The starting design is a 63-residue helical minibinder that lays its first helix along a largely hydrophobic groove in calmodulin-like protein 5.

The target sequence is: MAGELTPEEEAQYKKAFSAVDTDGNGTINAQELGAALKATGKNLSEAQLRKLISEVDSDGDGEISFQEFLTAAKKARAGLEDLQVAFRAFDQDGDGHITVDELRRAMAGLGQPLPQEELDAMIREADVDQDGRVNYEEFARMLAQE

The binder starts as: MSRARERWIEVVLLEIKRRMEREGRSKETIARSIQFYLDIFRERGGEENAEAYRRIYERLLRQ

Folding the sequences together gives this model.
Amino acid sequence: MAGELTPEEEAQYKKAFSAVDTDGNGTINAQELGAALKATGKNLSEAQLRKLISEVDSDGDGEISFQEFLTAAKKARAGLEDLQVAFRAFDQDGDGHITVDELRRAMAGLGQPLPQEELDAMIREADVDQDGRVNYEEFARMLAQE
Amino acid sequence: MSRARERWIEVVLLEIKRRMEREGRSKETIARSIQFYLDIFRERGGEENAEAYRRIYERLLRQ
Repeated sequence: MAGELTPEEEAQYKKAFSAVDTDGNGTINAQELGAALKATGKNLSEAQLRKLISEVDSDGDGEISFQEFLTAAKKARAGLEDLQVAFRAFDQDGDGHITVDELRRAMAGLGQPLPQEELDAMIREADVDQDGRVNYEEFARMLAQE
Repeated sequence: MSRARERWIEVVLLEIKRRMEREGRSKETIARSIQFYLDIFRERGGEENAEAYRRIYERLLRQ
């Protein structure tokens, strides 16, 4: 389910990698990997970074090539794609927003029907621009907030 | 964390769990994936948030 990178995403990753590869040798270290991923919008914990590094740094020398960075970015993106799939499940008419009615139907479909007051509170918690609906950016931000 | 945010996290993970079940994934794989997402959400959180994440894990995986 990991998605392919769009050309725009790949260009963003090249820019992020180049910014941390300051000596231009085509590799970055583990600390720089975290910074590069953060620059592309991926905020990973140290535990997640260590796991990811162990998966992509095949020779274990602590140097991460651009190709290994792309592999790491694709794995980090796979977690975001699961969030997008969940969002689409709640956004039943596909208009890019979750309304309280869509949330109610989704919760009933999951076997977890909630009172209207709880549904309203959930929408208010995520609804930053206060339009009464939750778009994907609000959804993802609310879930990824520390 | 707020009760509403805890509920959002729980139901998002429930939808992901249901999807993995429909795909035929093993219970062990599902449990590891749910823990992975909870670790993402818990990143650098205090102990008060740790209790909320434990509640979510138990509700999703010990039913």

The binder's W8 reaches in among the target's F90, L103, M122, F139 and M142, with V11 and V12 a helical turn along. On the second helix, Y37 hydrogen bonds to target D82. All structures and binding effects here are computed, not measured, and may be mistaken. Each design makes swaps in the parent sequence, the best binder so far.

Do R to N at position 18 and E to H at position 43 weaken the interaction? R18 hydrogen bonds to the backbone of target L110, while E43 grazes target Q48. The predicted interaction is essentially unaffected, and the parent stays. N18 only brushes target L110, and H43 target A47, so that hydrogen bond seems dispensable.

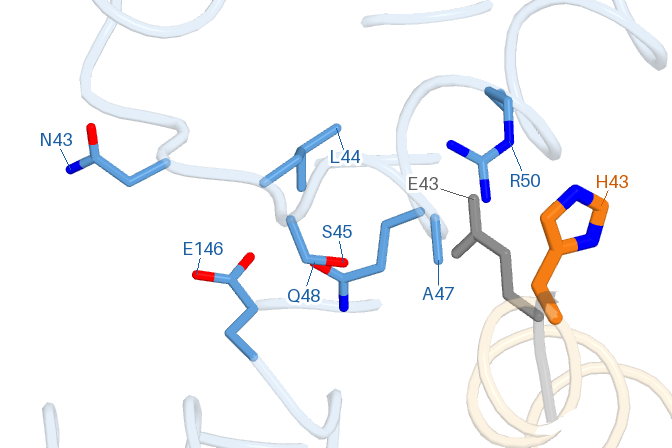
E to H at position 43 near target A47 and Q48, with the old side chain gray, the new orange and target residues blue. Dashes in these pictures mark polar contacts in a single prediction; the discussion ignores those that don't recur across predictions.

Which direction does affinity move with V to A at position 11 and R to A at position 44? V11 rests against target M107, and R44 skims target E146. Predicted affinity moves upward, and both swaps enter the parent sequence. A11 still meets target M107, A44 makes only glancing contacts, and the binder's W8 and F36 gain target I98 and E55, respectively. Smaller side chains may let the helices settle, though neither swap can claim the credit alone.

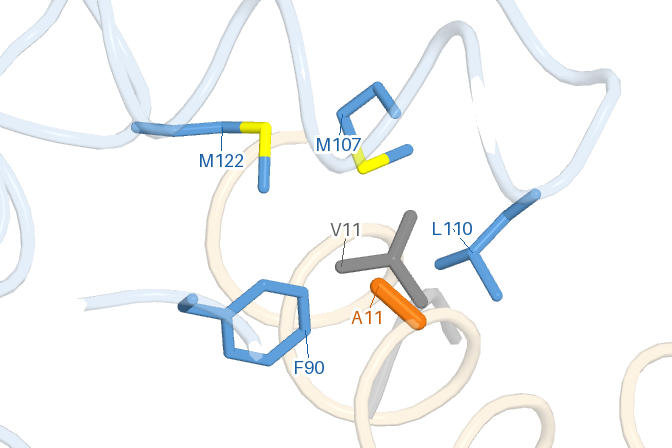
V to A at position 11, with target F90, M107, L110 and M122.

Should we expect V to A at position 12, E to K at 15 and G to L at 45 to leave binding intact? V12 touches target F139 and L143, E15 lies against target A86 and A89, and G45 sits in a loop without a steady partner. Predicted binding gets far worse, with no reliable placement of the binder. Lost hydrophobic bulk, a reversed charge or a stiffer loop could each contribute.

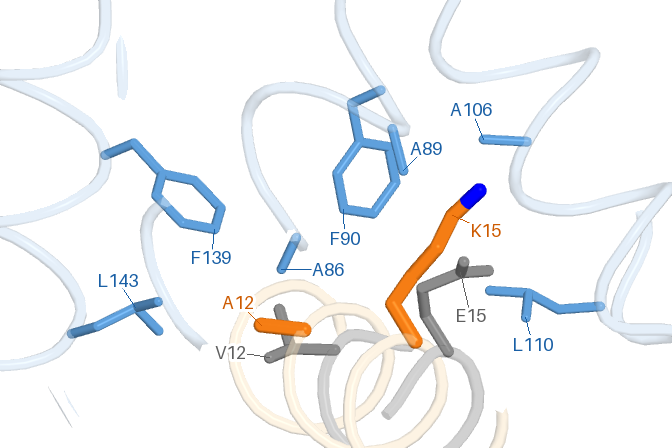
V to A at position 12 and E to K at 15, with target A86, A89, F139 and L143.

Do R to I at position 7 and F to W at 36 loosen the complex? R7 lies against target L114 and M122 and forms a salt bridge with E118, while F36 meets target K51, E55 and K75. Modelled binding hardly changes, so neither swap is kept. I7 loses the salt bridge but retains the hydrophobic contacts, and W36 hydrogen bonds to target E55. The swaps may both be harmless, or they may cancel.

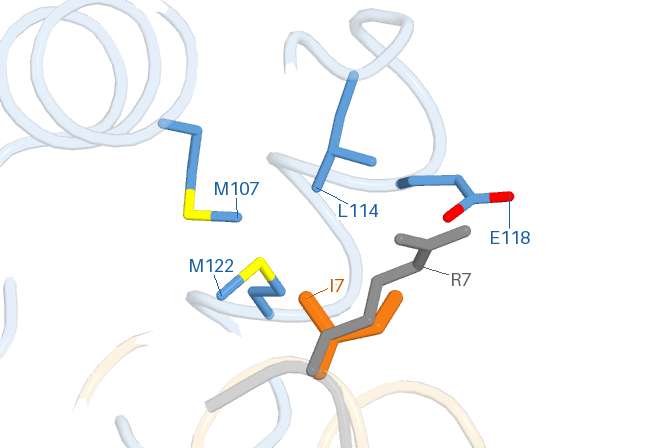
R to I at position 7, with target L114, E118 and M122.

Which way does affinity go with W to E at position 8, F to W at 36 and Y to N at 37? W8 fills its pocket and hydrogen bonds to the backbone of target M122. F36 touches target K51, E55 and K75, and Y37 meets target G79 and D82. Predicted affinity falls steeply, and no convincing complex forms. Putting a charge into a hydrophobic pocket is the likeliest cause.

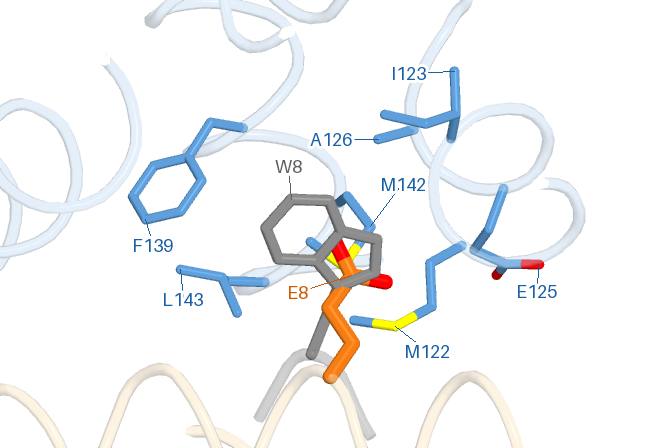
W to E at position 8, overlaid on the parent's pose, with target M122, F139 and M142.

Do A to F at position 4, R to W at 7 and W to L at 8 preserve binding, or change it? A4 tucks against target A121, M122 and E125, R7 pairs with target E118, and W8 occupies the pocket. The prediction is far worse, with no dependable binding position. Leucine may underfill the pocket, while the new aromatic rings may crowd its rim.

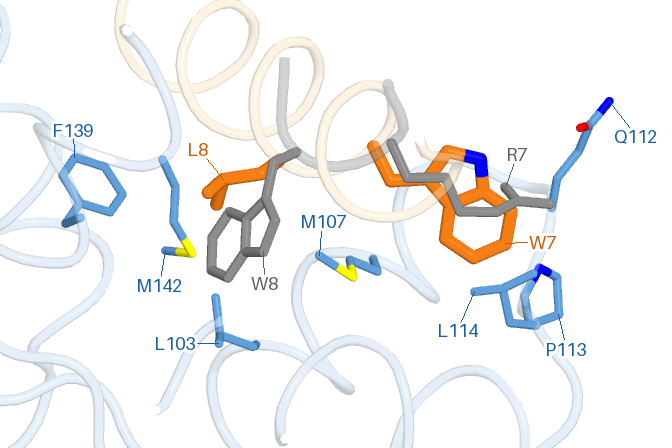
R to W at position 7 and W to L at 8, with target L103, L114, F139 and M142.

Do R to K at position 7, W to N at 8 and F to L at 36 weaken the interaction? R7 and W8 both contact target M122, and F36 lies by target K51. Yes, the predicted interaction weakens sharply, leaving the binder's placement uncertain. Small, polar asparagine is a poor stand-in for tryptophan. Every design lacking W8 fares this badly, suggesting an anchor, although each carries other swaps.

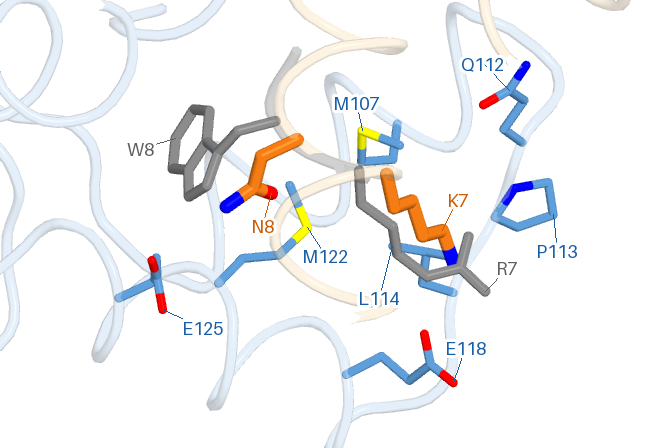
R to K at position 7 and W to N at 8, overlaid on the parent's pose, with target L114, E118 and M122.

Where does affinity move with R to M at position 3, L to N at 14 and E to P at 15? R3 grazes target E118, L14 touches target L110 and Q112, and E15 covers target A86 and A89. Computed affinity moves downward. M3 has no lasting contact, N14 keeps only target L110, and P15 only target A86. Thinner packing could explain this, as could proline's tendency to disrupt a helix.

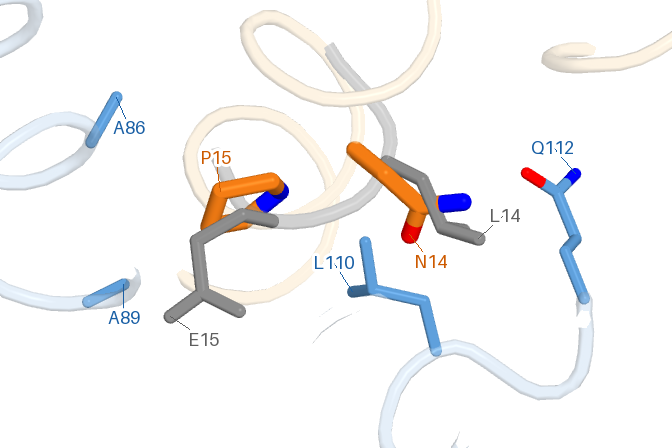
L to N at position 14 and E to P at 15, with target A86, A89, L110 and Q112.

Should we expect R to I at position 7, S to D at 33 and Y to D at 37 to change binding? R7 has its salt bridge to target E118, S33 has no steady partner, and Y37 contacts target G79 and D82. Predicted binding changes greatly for the better, and this design becomes the parent sequence. I7 keeps target L114 and M122, while neither aspartate holds a contact. The binder shifts, bringing R5, A11 and E15 against target M142, F90 and L110, respectively, and leaving F36 disengaged. The gain may come from this reseating, but it cannot be assigned to one swap.

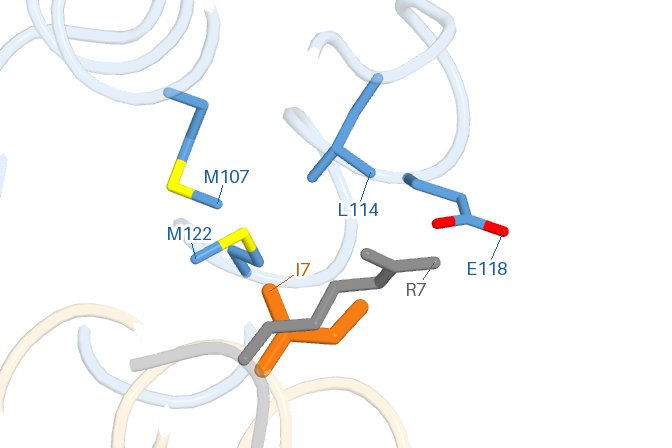
R to I at position 7, with target M107, L114, E118 and M122.

Do I to S at position 9, E to R at 23 and F to W at 36 weaken the interaction? I9 brushes target L143, E23 brushes target A78, and F36 has no stable contact. Yes, modelled binding is much weaker. S9 still grazes target L143, while R23 pairs with target E81 but approaches the target's positive R77. W36 meets target L52, E55 and K75. The binder moves and E15 loses target L110, so the new contacts may come at the first helix's expense.

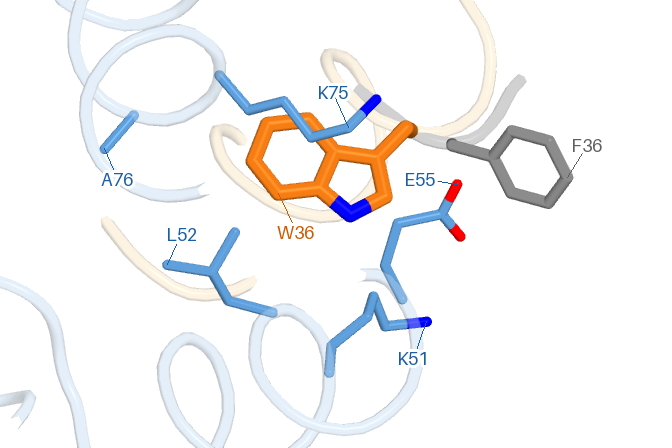
F to W at position 36, with the parent overlaid on the new pose beside target L52, E55 and K75.

Which direction does affinity take with M to K at position 20, E to R at 23 and F to W at 36? Neither M20 nor F36 steadily touches the target, and E23 just reaches target A78. Predicted affinity drops a long way. K20 forms a salt bridge with target D82, R23 has no partner, and W36 hydrogen bonds to the backbone of target K75. The binder shifts and R5, A11 and E15 lose groove contacts, which may outweigh those additions.

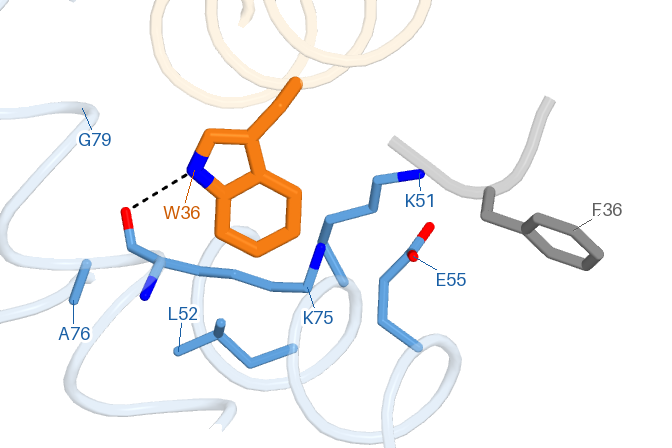
F to W at position 36, with the parent overlaid on the new pose near target L52, K75 and G79.

Do R to Q at position 32, D to E at 37 and Y to F at 57 leave binding intact? R32 and D37 lack steady contacts, but Y57, on the third helix, hydrogen bonds to target D82 and the backbone of target G79. Binding is predicted to be far worse. In a shifted pose, Q32 and F57 hold no contacts, and E37 approaches the target's negative D82. Both the missing tyrosine hydroxyl and charge repulsion are plausible causes.

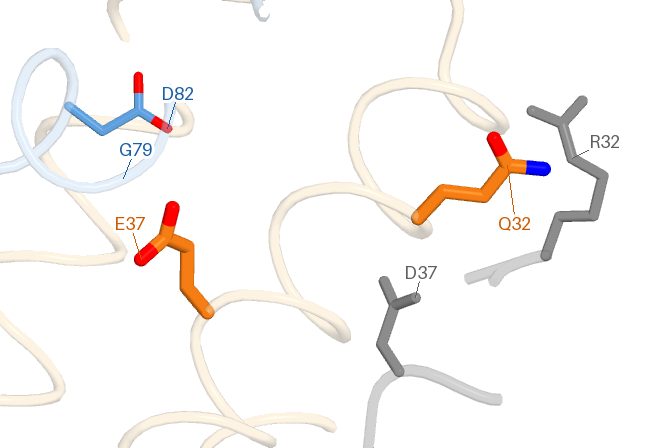
R to Q at position 32 and D to E at 37, with the parent overlaid on the new pose by target G79 and D82.

Do I to S at position 9 and F to W at 36, as a pair, loosen the complex? I9 only skims target L143, and F36 is unengaged. Yes, the computed interaction weakens greatly. S9 keeps that light touch, W36 reaches target L44, K51 and L52, and W8 loses target F90. A large loss therefore does not require the swap at position 23.

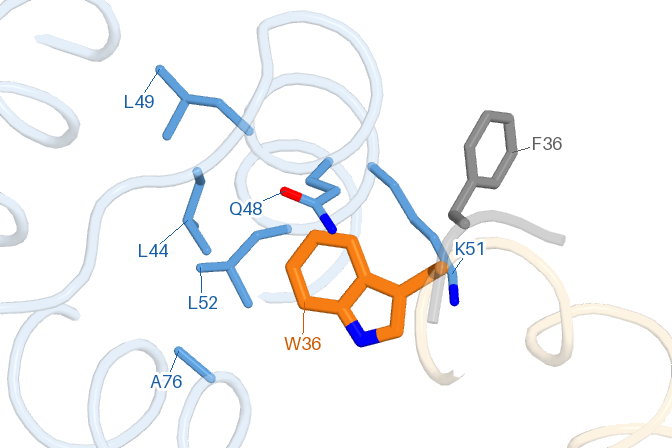
F to W at position 36, with the parent overlaid on the new pose beside target L44, K51 and L52.

Which way does affinity move with F to W at position 36 and G to A at 45? Neither old residue has a regular target partner. Predicted affinity heads sharply downward. W36 lies against target K51, L52 and E55, and A45 grazes target E146. The binder shifts, A11 loses target F90, and D37 nears target D82. The larger ring may be drawing the binder out of position.

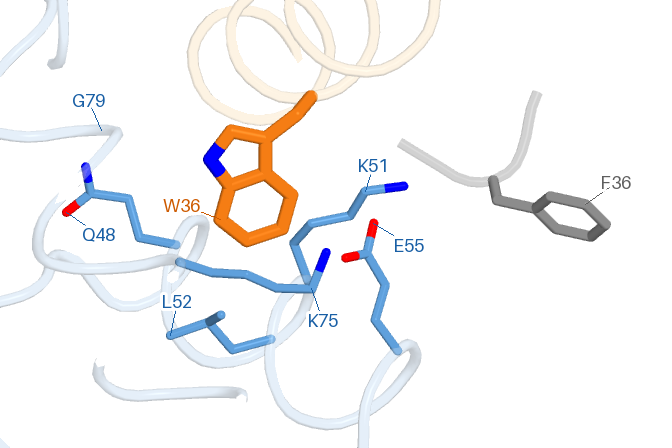
F to W at position 36, with the parent overlaid on the new pose near target K51, L52 and E55.

Should we expect T to S at position 29 and F to W at 36 to preserve binding? Both T29 and F36 lack lasting target contacts. Modelled binding becomes much worse. S29 stays unengaged, while W36 meets target Q48, K51, L52 and A76. I7 loses target L114 and E15 loses target L110. With so mild a companion swap, tryptophan is the likelier cause.

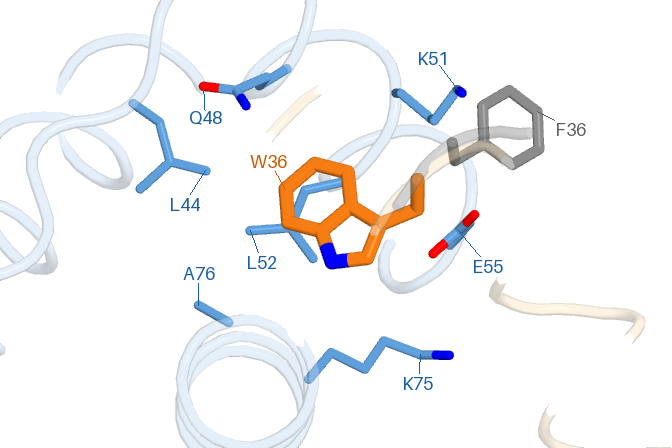
F to W at position 36, with the parent overlaid on the new pose by target Q48, K51, L52 and A76.

Do F to W at position 36 and L to A at 38 weaken the interaction? Neither F36 nor L38 holds onto the target. Yes, the prediction is far weaker. A38 makes no steady contact, W36 meets target K51, L52 and E55, and I7 and E15 suffer the same losses as in the previous design. W36 is never tested alone and is tolerated alongside I7 in an earlier parent, so its apparent cost may depend on how the binder sits.

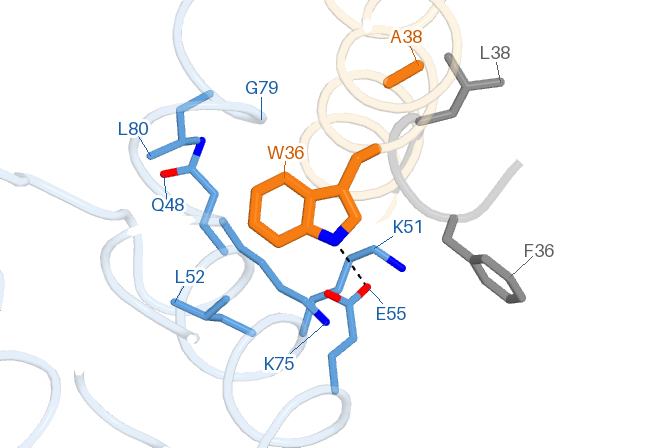
F to W at position 36 and L to A at 38, with the parent overlaid on the new pose beside target K51, L52 and E55.

The best design overall carries V to A at position 11 and R to A at 44, followed by R to I at 7, S to D at 33 and Y to D at 37. It is predicted to bind far better than the start, with a confidently modelled interface.

Its sequence is: MSRAREIWIEAVLLEIKRRMEREGRSKETIARDIQFDLDIFREAGGEENAEAYRRIYERLLRQ

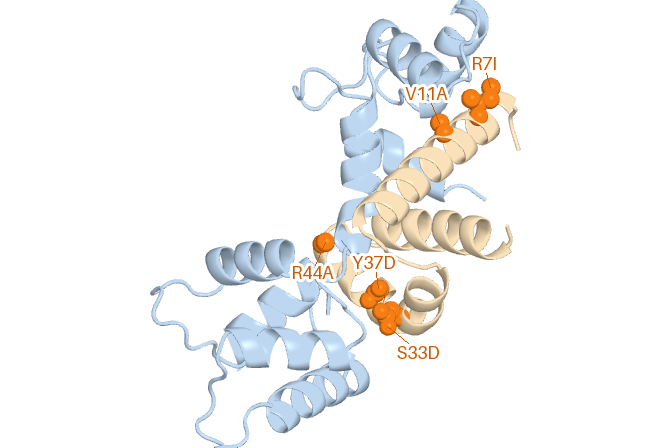
The whole final complex, with the target pale blue, the binder pale orange and side chains that differ from the start as orange spheres.

The predictions favor a binder whose first helix sits snugly in the groove, with tryptophan at position 8 filling the hydrophobic pocket. Around it, alanine suffices at 11, valine at 12 covers target F139 and L143, and isoleucine at 7 works without a salt bridge. The binder's L14 and E15 rest against target L110, a contact that E15 loses in many of the poorer designs. Near target D82, the favored arrangement has salt bridges from the binder's R19 and R25, hydrogen bonds from its Y53 and Y57, and a short aspartate at 37.

Although the swaps come in groups, the predictions argue against replacing W8, putting proline or lysine at 15, lengthening the acid at 37, removing the hydroxyl at 57, or giving the best design a tryptophan at 36. New contacts outside the groove seem to be a poor trade when they loosen the first helix.